Mutating a minibinder against a universal stress protein

The starting design was a 93-residue minibinder that sat against its target, a universal stress protein, with one strand paired to a target strand and one helix across a neighbouring hydrophobic patch.

Target sequence: MNFQKILIAVDNSTCSEKAAKTGYELAKTFNAEVALVNIIEPMPATINQDLTLAPVFLESYDNSEENSHQLLKEIEDTYGNGIKTTYLSVVDTAAHGIIKQSDEWGSDLIVIGTYGRTGLYHFLMGSVAEHVARKSACPVLIIPNKAEV

Starting binder sequence: LSYEDANVDILIDYDPDADKHTVFVGIFREDDGTPLGDPIAFASVPEDRLDAVLAAARAIAAQSAADGRLSVRIISNPTEEDFDAFFNSRLDN

The two are predicted to dock like this:
């Protein structure tokens, strides 16, 4: 019952900020370290086949990596409260990337935000959160956020 | 936000079809069970992960309870009405 390595999946959404706040509060409670993971979308397949467009998309891809690192830094500055934090900014599909980074870093808890729907029997997480919860080797804590707020 | 006469509830339910436990953290008004605010946390885990998830849920609930000066309760096998009232309160107009 003692978490040591908590991985928090984040993006630019408001539910990711709530997940980060909760994940860092848990890390403080359990004296755990944190990894913040942000998944950068892969380059579209049609662009890979058109060499004249590749430089433009490579530049946009590089800006995505800078934006990812800035996001992670802003989250740690806001919620980190001095807790040891590792940044994981990777190119992958969302669910696969989160699970892979969790396995490689050795997470014992994943914290992920999602927008929930009404009703417990119909409370569906987004496909990313559901996929991570089904396939993760460690427990997954989901932080719901209703969009009407 | 006013949380007068409310509790932070940790609801634990078992889904035999999925062979998983659902752990849900929310705030409910004591006198009628009306849900207050947004859901706080949710997990769906097999039995061998339940203790770990409950430790996280208790920590989250304790923080929320301290912020609002609320008590924490753990409710096993809640009724479908307990959950439906919380998630469907806005559908009744």
């Amino acid at each position: 019952m003692n978490f040591q390595k908590i991985l928090i999946a984040v993006d630019n959404s408001t539910c990711s900020e709530k997940a980060a706040k909760t994940g860092y509060e848990l890390a403080k409670t359990f004296n755990a370290e944190v990894a913040l993971v942000n998944i950068i979308e892969p380059m579209p397949a049609t662009i890979n086949q058109d060499l004249t467009l590749a430089p433009v998309f490579l530049e946009s891809y590089d800006n995505s990596e800078e934006n990812s690192h800035q996001l992670l830094k802003e989250i740690e500055d806001t919620y980190g409260n001095g807790i040891k934090t590792t940044y994981l900014s990777v190119v992958d599909t969302a669910a696969h990337g989160i699970i892979k980074q969790s396995d490689e870093w050795g997470s014992d808890l994943i914290v992920i935000g999602t927008y929930g729907r009404t009703g417990l029997y119909h409370f569906l997480m987004g496909s990313v959160a559901e996929h991570v919860a089904r396939k993760s080797a460690c427990p997954v804590l989901i932080i719901p956020n209703k969009a009407e707020v | 936000l006013s949380y007068e006469d409310a509790n932070v509830d940790i609801l634990i339910d078992y889904d035999p079809d999925a062979d998983k436990h659902t752990v849900f953290v929310g705030i409910f008004r004591e006198d009628d069970g009306t849900p207050l605010g947004d859901p706080i946390a949710f997990a769906s885990v097999p039995e061998d992960r339940l203790d770990a998830v409950l430790a996280a849920a208790r920590a989250i609930a304790a923080q929320s309870a301290a912020d609002g000066r609320l008590s924490v309760r753990i409710i096993s096998n809640p009724t479908e009405e307990d959950f439906d009232a919380f998630f469907n309160s806005r559908l009744d107009n």

All structures and binding calls were computed from models, not measured.

In strand 3, binder F42 made a backbone hydrogen bond with target I142 and lay against target F123, M125 and I142. In helix 1, binder A52, A55, A56, A59 and I60 covered a surface that included target F3, L26 and F30. Binder F87, in helix 2, rested on target L120.

Round 1. H to Y at position 21 in the binder was expected to raise affinity greatly. Neither residue, in strand 2, made steady contact with the target, but the pose shifted. Binder I40 settled onto target L141, I143 and P144, while binder F42 left target M125 and I142, giving up its backbone bond. The benefit therefore seemed indirect, perhaps a better seating of strand 3. This variant became the current lead.

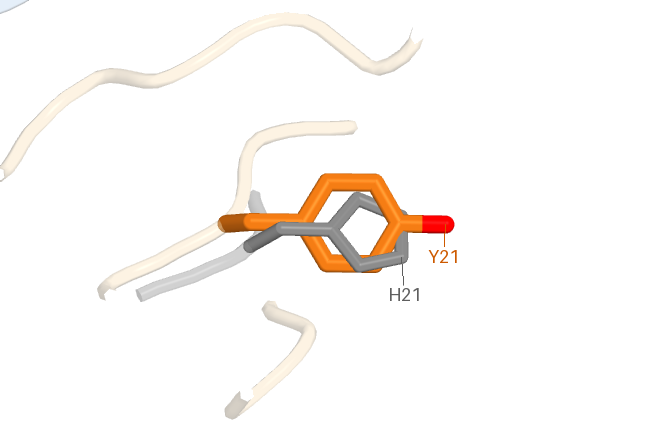
H to Y at position 21, with the old binder laid onto the new pose, the old side chain gray and the new orange; target residues, blue in close-ups, are too distant to appear. Throughout, dashed lines are the polar contacts of just the one model drawn; a bond that most other predictions lack is treated as absent in the text.

Round 2. The computed binding call for A to L at position 43 with Q to Y at position 63 was no change. In strand 3, L43 kept the backbone bond to target V140 and added packing against target A133 and I142. In helix 1, Y63 stayed on target E25 and added hydrogen bonds to its backbone and to target T29. The extra contacts brought no clear benefit, and neither mutation was kept.

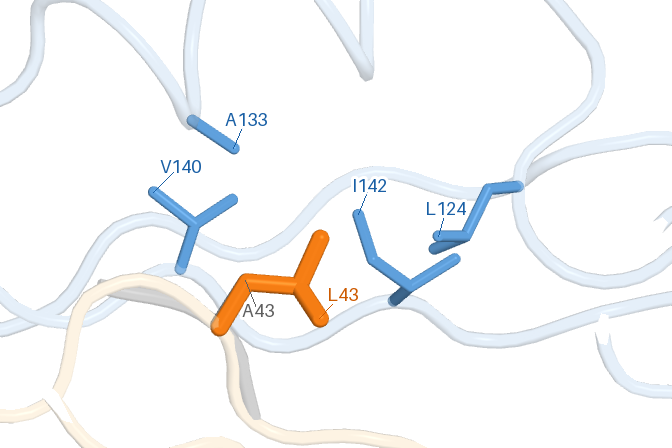
A to L at position 43, with target L124, A133, V140 and I142.

Round 3. The modelled grip of the variant with R to F at position 90 and L to D at position 91 tightened. R90, in helix 2, had no steady target contact, whereas F90 grazed target T118. In the adjoining loop, L91 had packed against that threonine, which D91 only brushed. Binder I40 also lost target P144. These contacts did not explain the gain. Both mutations entered the current lead.

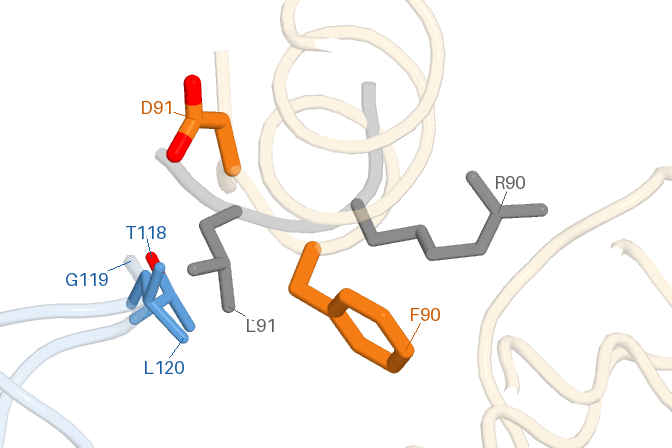
R to F at position 90 and L to D at position 91, with target T118, G119 and L120.

Round 4. With F to I at position 24 and F to H at position 90, predicted affinity fell. F24, in strand 2, had leaned on target F123, which the smaller isoleucine scarcely reached. H90 and binder P39 both lost touch with target T118. Lost aromatic packing was a plausible cause, though neither mutation was tested alone. Both were dropped.

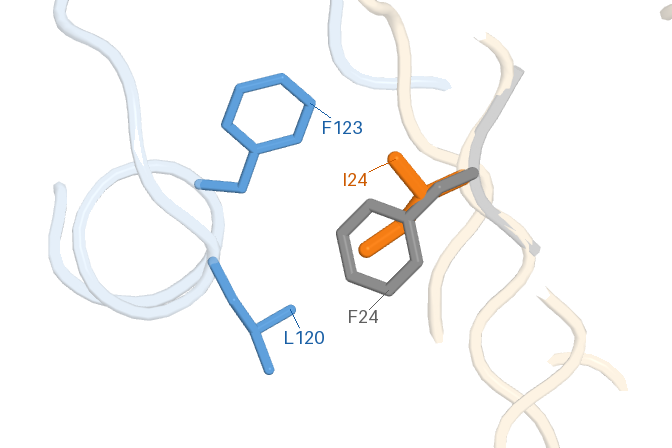
F to I at position 24, with target L120 and F123.

Round 5. The complex bearing K to E at position 20 was predicted to be far looser than with the current lead. K20, in strand 2, had only skimmed target S136, and E20 had no steady partner. The pose shifted: binder I40 left target L141 and I143, and binder F42 regained its original backbone bond with target I142. The charge reversal may have favoured a strand pairing like the starting one. It was discarded.

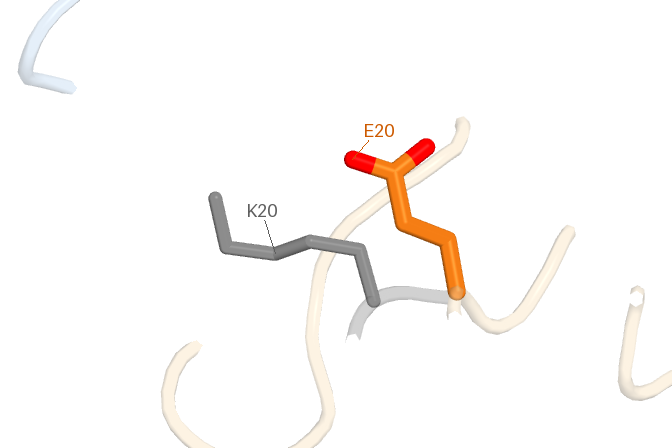
K to E at position 20, with the old binder laid onto the new pose and no target residue near enough to draw.

Round 6. F to Y at position 87 was expected to leave affinity intact. From helix 2, F87 had covered target T118, G119 and F123. Y87 held only T118 but hydrogen-bonded to its backbone, possibly offsetting the lost packing. The current lead stood.

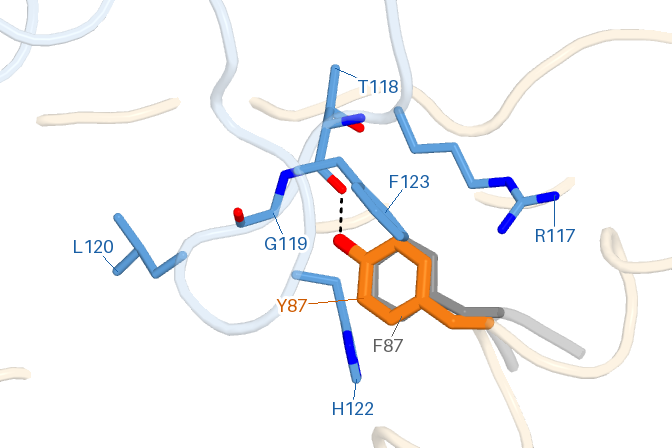
F to Y at position 87, with target residues including T118, G119 and F123.

Round 7. The computed call for K to V at position 20 with F to Y at position 90 was no change. Faint contacts with target S136 and T118, respectively, disappeared, suggesting that neither was essential. Neither mutation was retained.

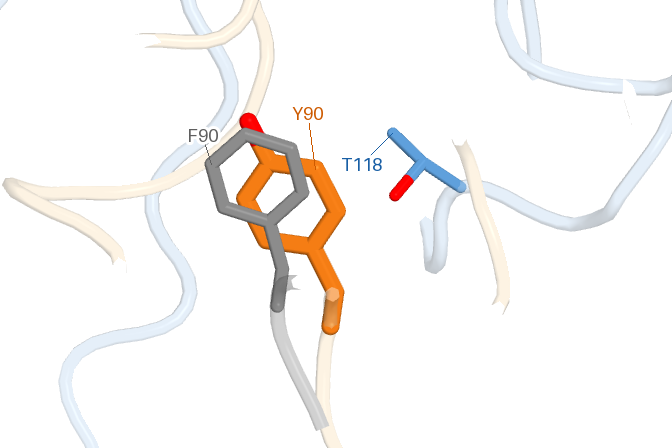
F to Y at position 90, with target T118.

Round 8. The predicted grip of the variant with A to V at position 56 and D to E at position 91 loosened. In helix 1, V56 met target F3, L26 and F30 as alanine had, but binder A55 lost target F30 and binder F42 lost target L109. Loop residue 91 moved its glancing contact from target T118 to G119. The branched valine may have crowded a snug site, although its effect was not isolated. Both were dropped.

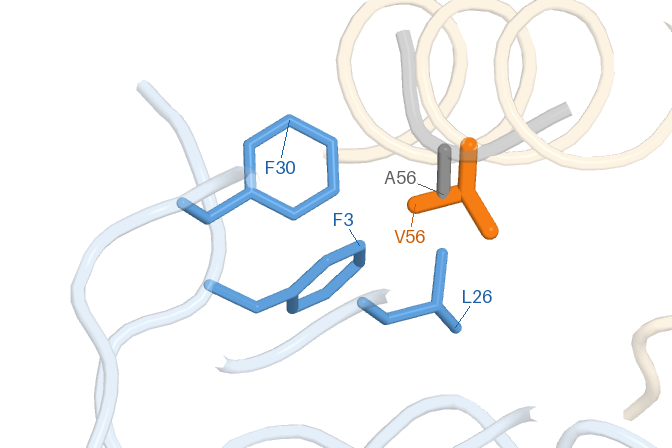
A to V at position 56, with target F3, L26 and F30.

Round 9. With A to I at position 43 and F to V at position 87, modelled affinity fell. I43 kept the backbone bond to target V140 and gained target F123, M125, A133 and I142. V87 gave up the ring's packing on target T118, G119 and F123 for marginal contacts nearby, and the salt bridge from binder D38 to target K18 broke. Those losses may have outweighed the added packing. The current lead was unchanged.

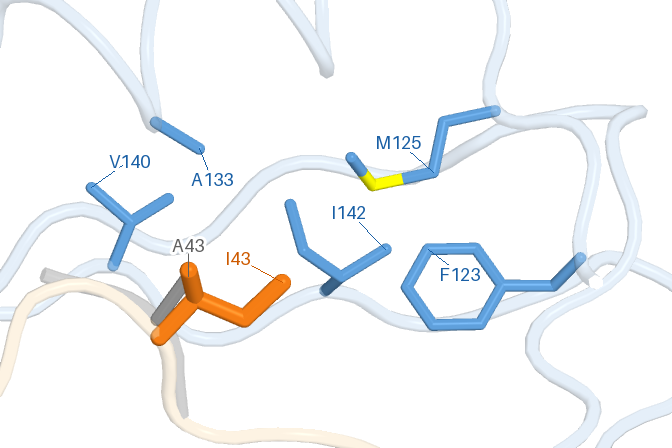
A to I at position 43, with target F123, M125, A133, V140 and I142.

Round 10. The complex bearing K to L at position 20 and F to M at position 42 was predicted to be far looser than with the current lead. L20 lost the light touch on target S136. F42 had rested on target L109 and L141, but in a shifted pose M42 faced target L120, F123, I142 and P144, bonding to the I142 backbone. This echoed the pairing in round 5, and either mutation could have caused it. Both were discarded.

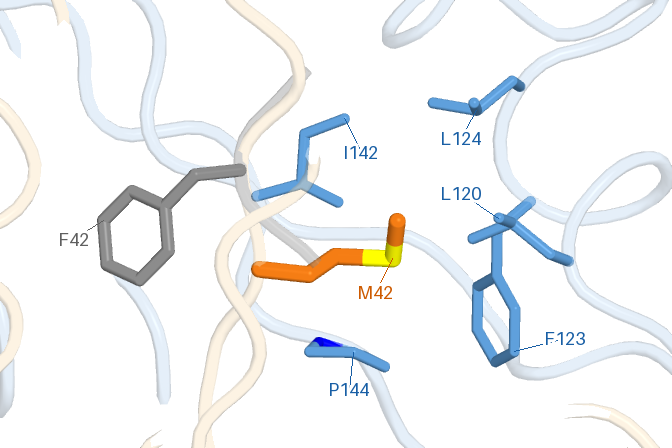
F to M at position 42, with the old binder laid onto the new pose, beside target L120, F123, L124, I142 and P144.

Round 11. S to L at position 44 was expected to lower affinity. This loop serine had hydrogen-bonded to the backbone of target A133 and S136, which leucine merely pressed against. Binder V45, R49 and V53 also came off target P139. A bulky nonpolar group seemed ill suited beside this polar backbone, and serine stayed.

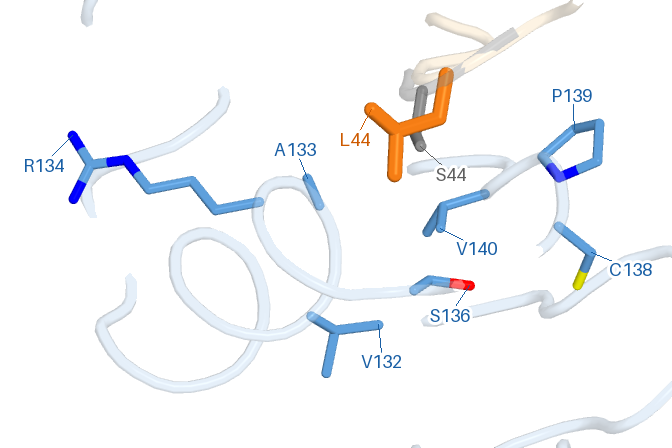
S to L at position 44, with target residues including A133, S136 and P139.

Round 12. The computed call for P to K at position 39 with F to W at position 42 was a large loss. In the loop before strand 3, K39 kept target F123 but lost T118, while W42 kept target L141 but lost L109. A more flexible loop or an oversized ring could have been responsible. Neither mutation was kept.

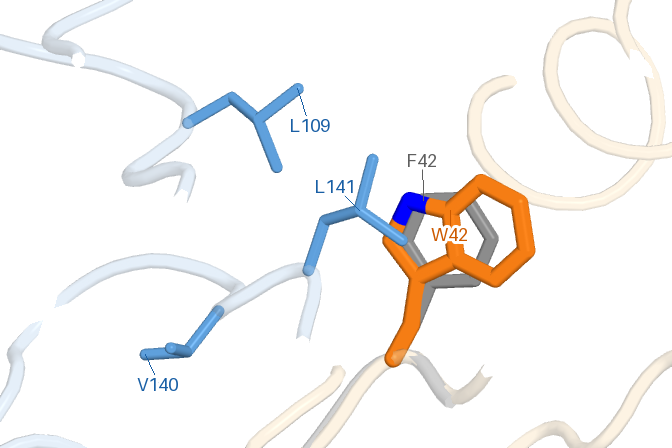
F to W at position 42, with target L109, V140 and L141.

Round 13. The modelled grip of the variant with S to N at position 44 neither tightened nor loosened. Asparagine bonded to the backbone of target S136 and C138 instead of A133 and S136, apparently an even trade. The current lead stood.

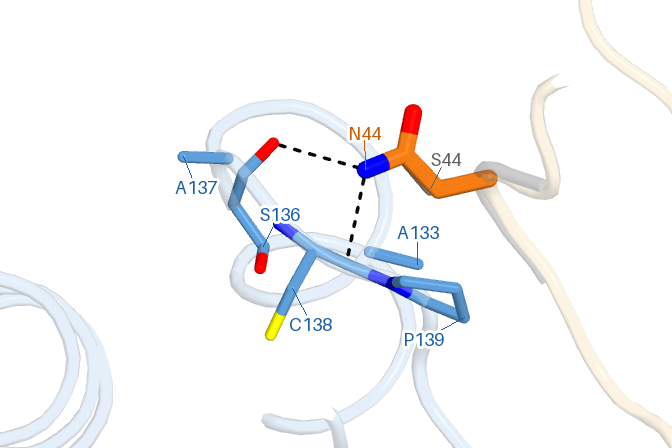
S to N at position 44, with target residues including A133, S136 and C138.

Round 14. With S to G at position 44, predicted affinity stayed about where it was. Glycine lost the serine's hydrogen bonds and only brushed target A133, C138 and P139. Those bonds thus seemed dispensable, pointing to bulk as leucine's likelier problem. Serine was retained.

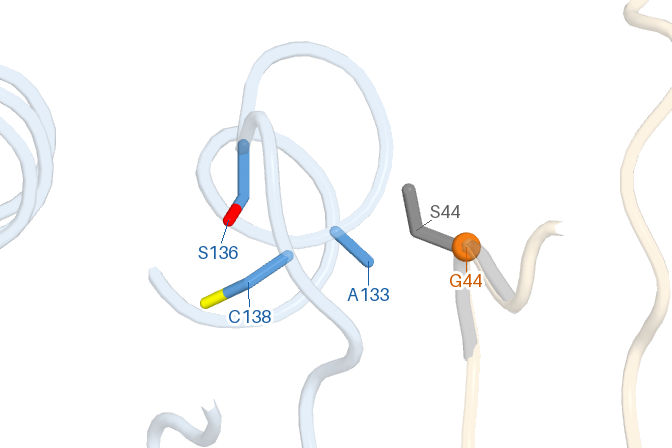
S to G at position 44, with target A133, S136 and C138.

Round 15. The complex bearing Q to R at position 63 was predicted to be about as tight as with the current lead. Like glutamine, arginine lay against target E25, but it also approached target K28, whose positive charge may have cancelled any attraction. It was not adopted.

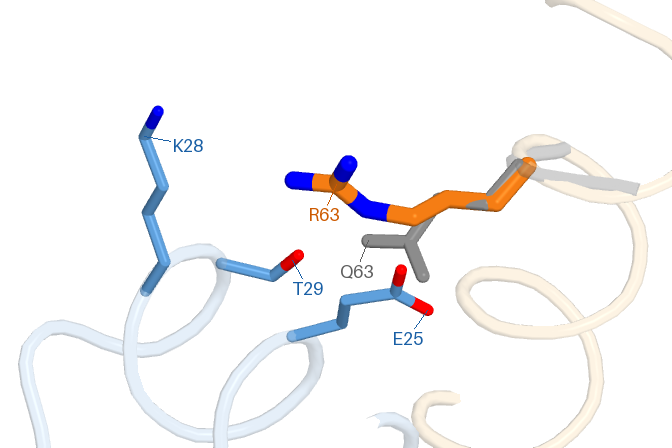
Q to R at position 63, with target E25, K28 and T29.

Round 16. A to Q at position 43 was expected to leave affinity intact. Glutamine preserved the backbone bond to target V140 and reached target M125 and A133, suggesting room for a longer side chain but little reward. Alanine stayed.

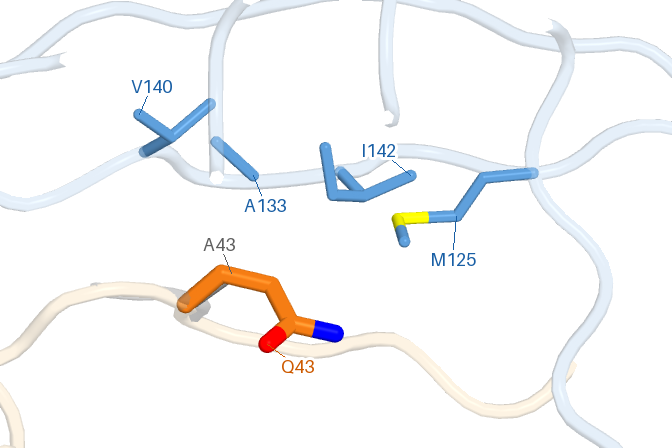
A to Q at position 43, with target M125, A133, V140 and I142.

The best design came from round 3 and carried H to Y at position 21, R to F at position 90 and L to D at position 91. It was predicted to bind far better than the start, with a confidently modelled interface.

Final binder sequence: LSYEDANVDILIDYDPDADKYTVFVGIFREDDGTPLGDPIAFASVPEDRLDAVLAAARAIAAQSAADGRLSVRIISNPTEEDFDAFFNSFDDN

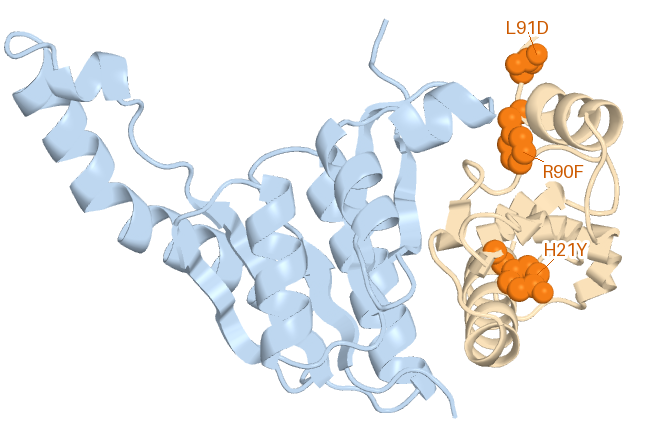
The final complex, with the target pale blue, the binder pale orange and side chains that differ from the start as orange spheres.

The predictions favoured a binder strand paired through the backbones of A41 and A43 to target I142 and V140, with hydrophobic I40 and F42 covering target L109, L141 and I143. Binder Y21 appeared to support that seating indirectly. Around the strand, the preferred design placed small A56 against target F3, L26 and F30, aromatic F24 and F87 and rigid P39 against target F123, and acidic D38 beside target K18. F90 and D91 helped as a pair, for unclear reasons. Binder positions 43 and 63 tolerated larger side chains, and position 44 accepted small or polar ones. The models argued against glutamate at 20 and leucine at 44 and, from paired mutations only, against replacing F42, enlarging A56 or removing the rings at 24 and 87.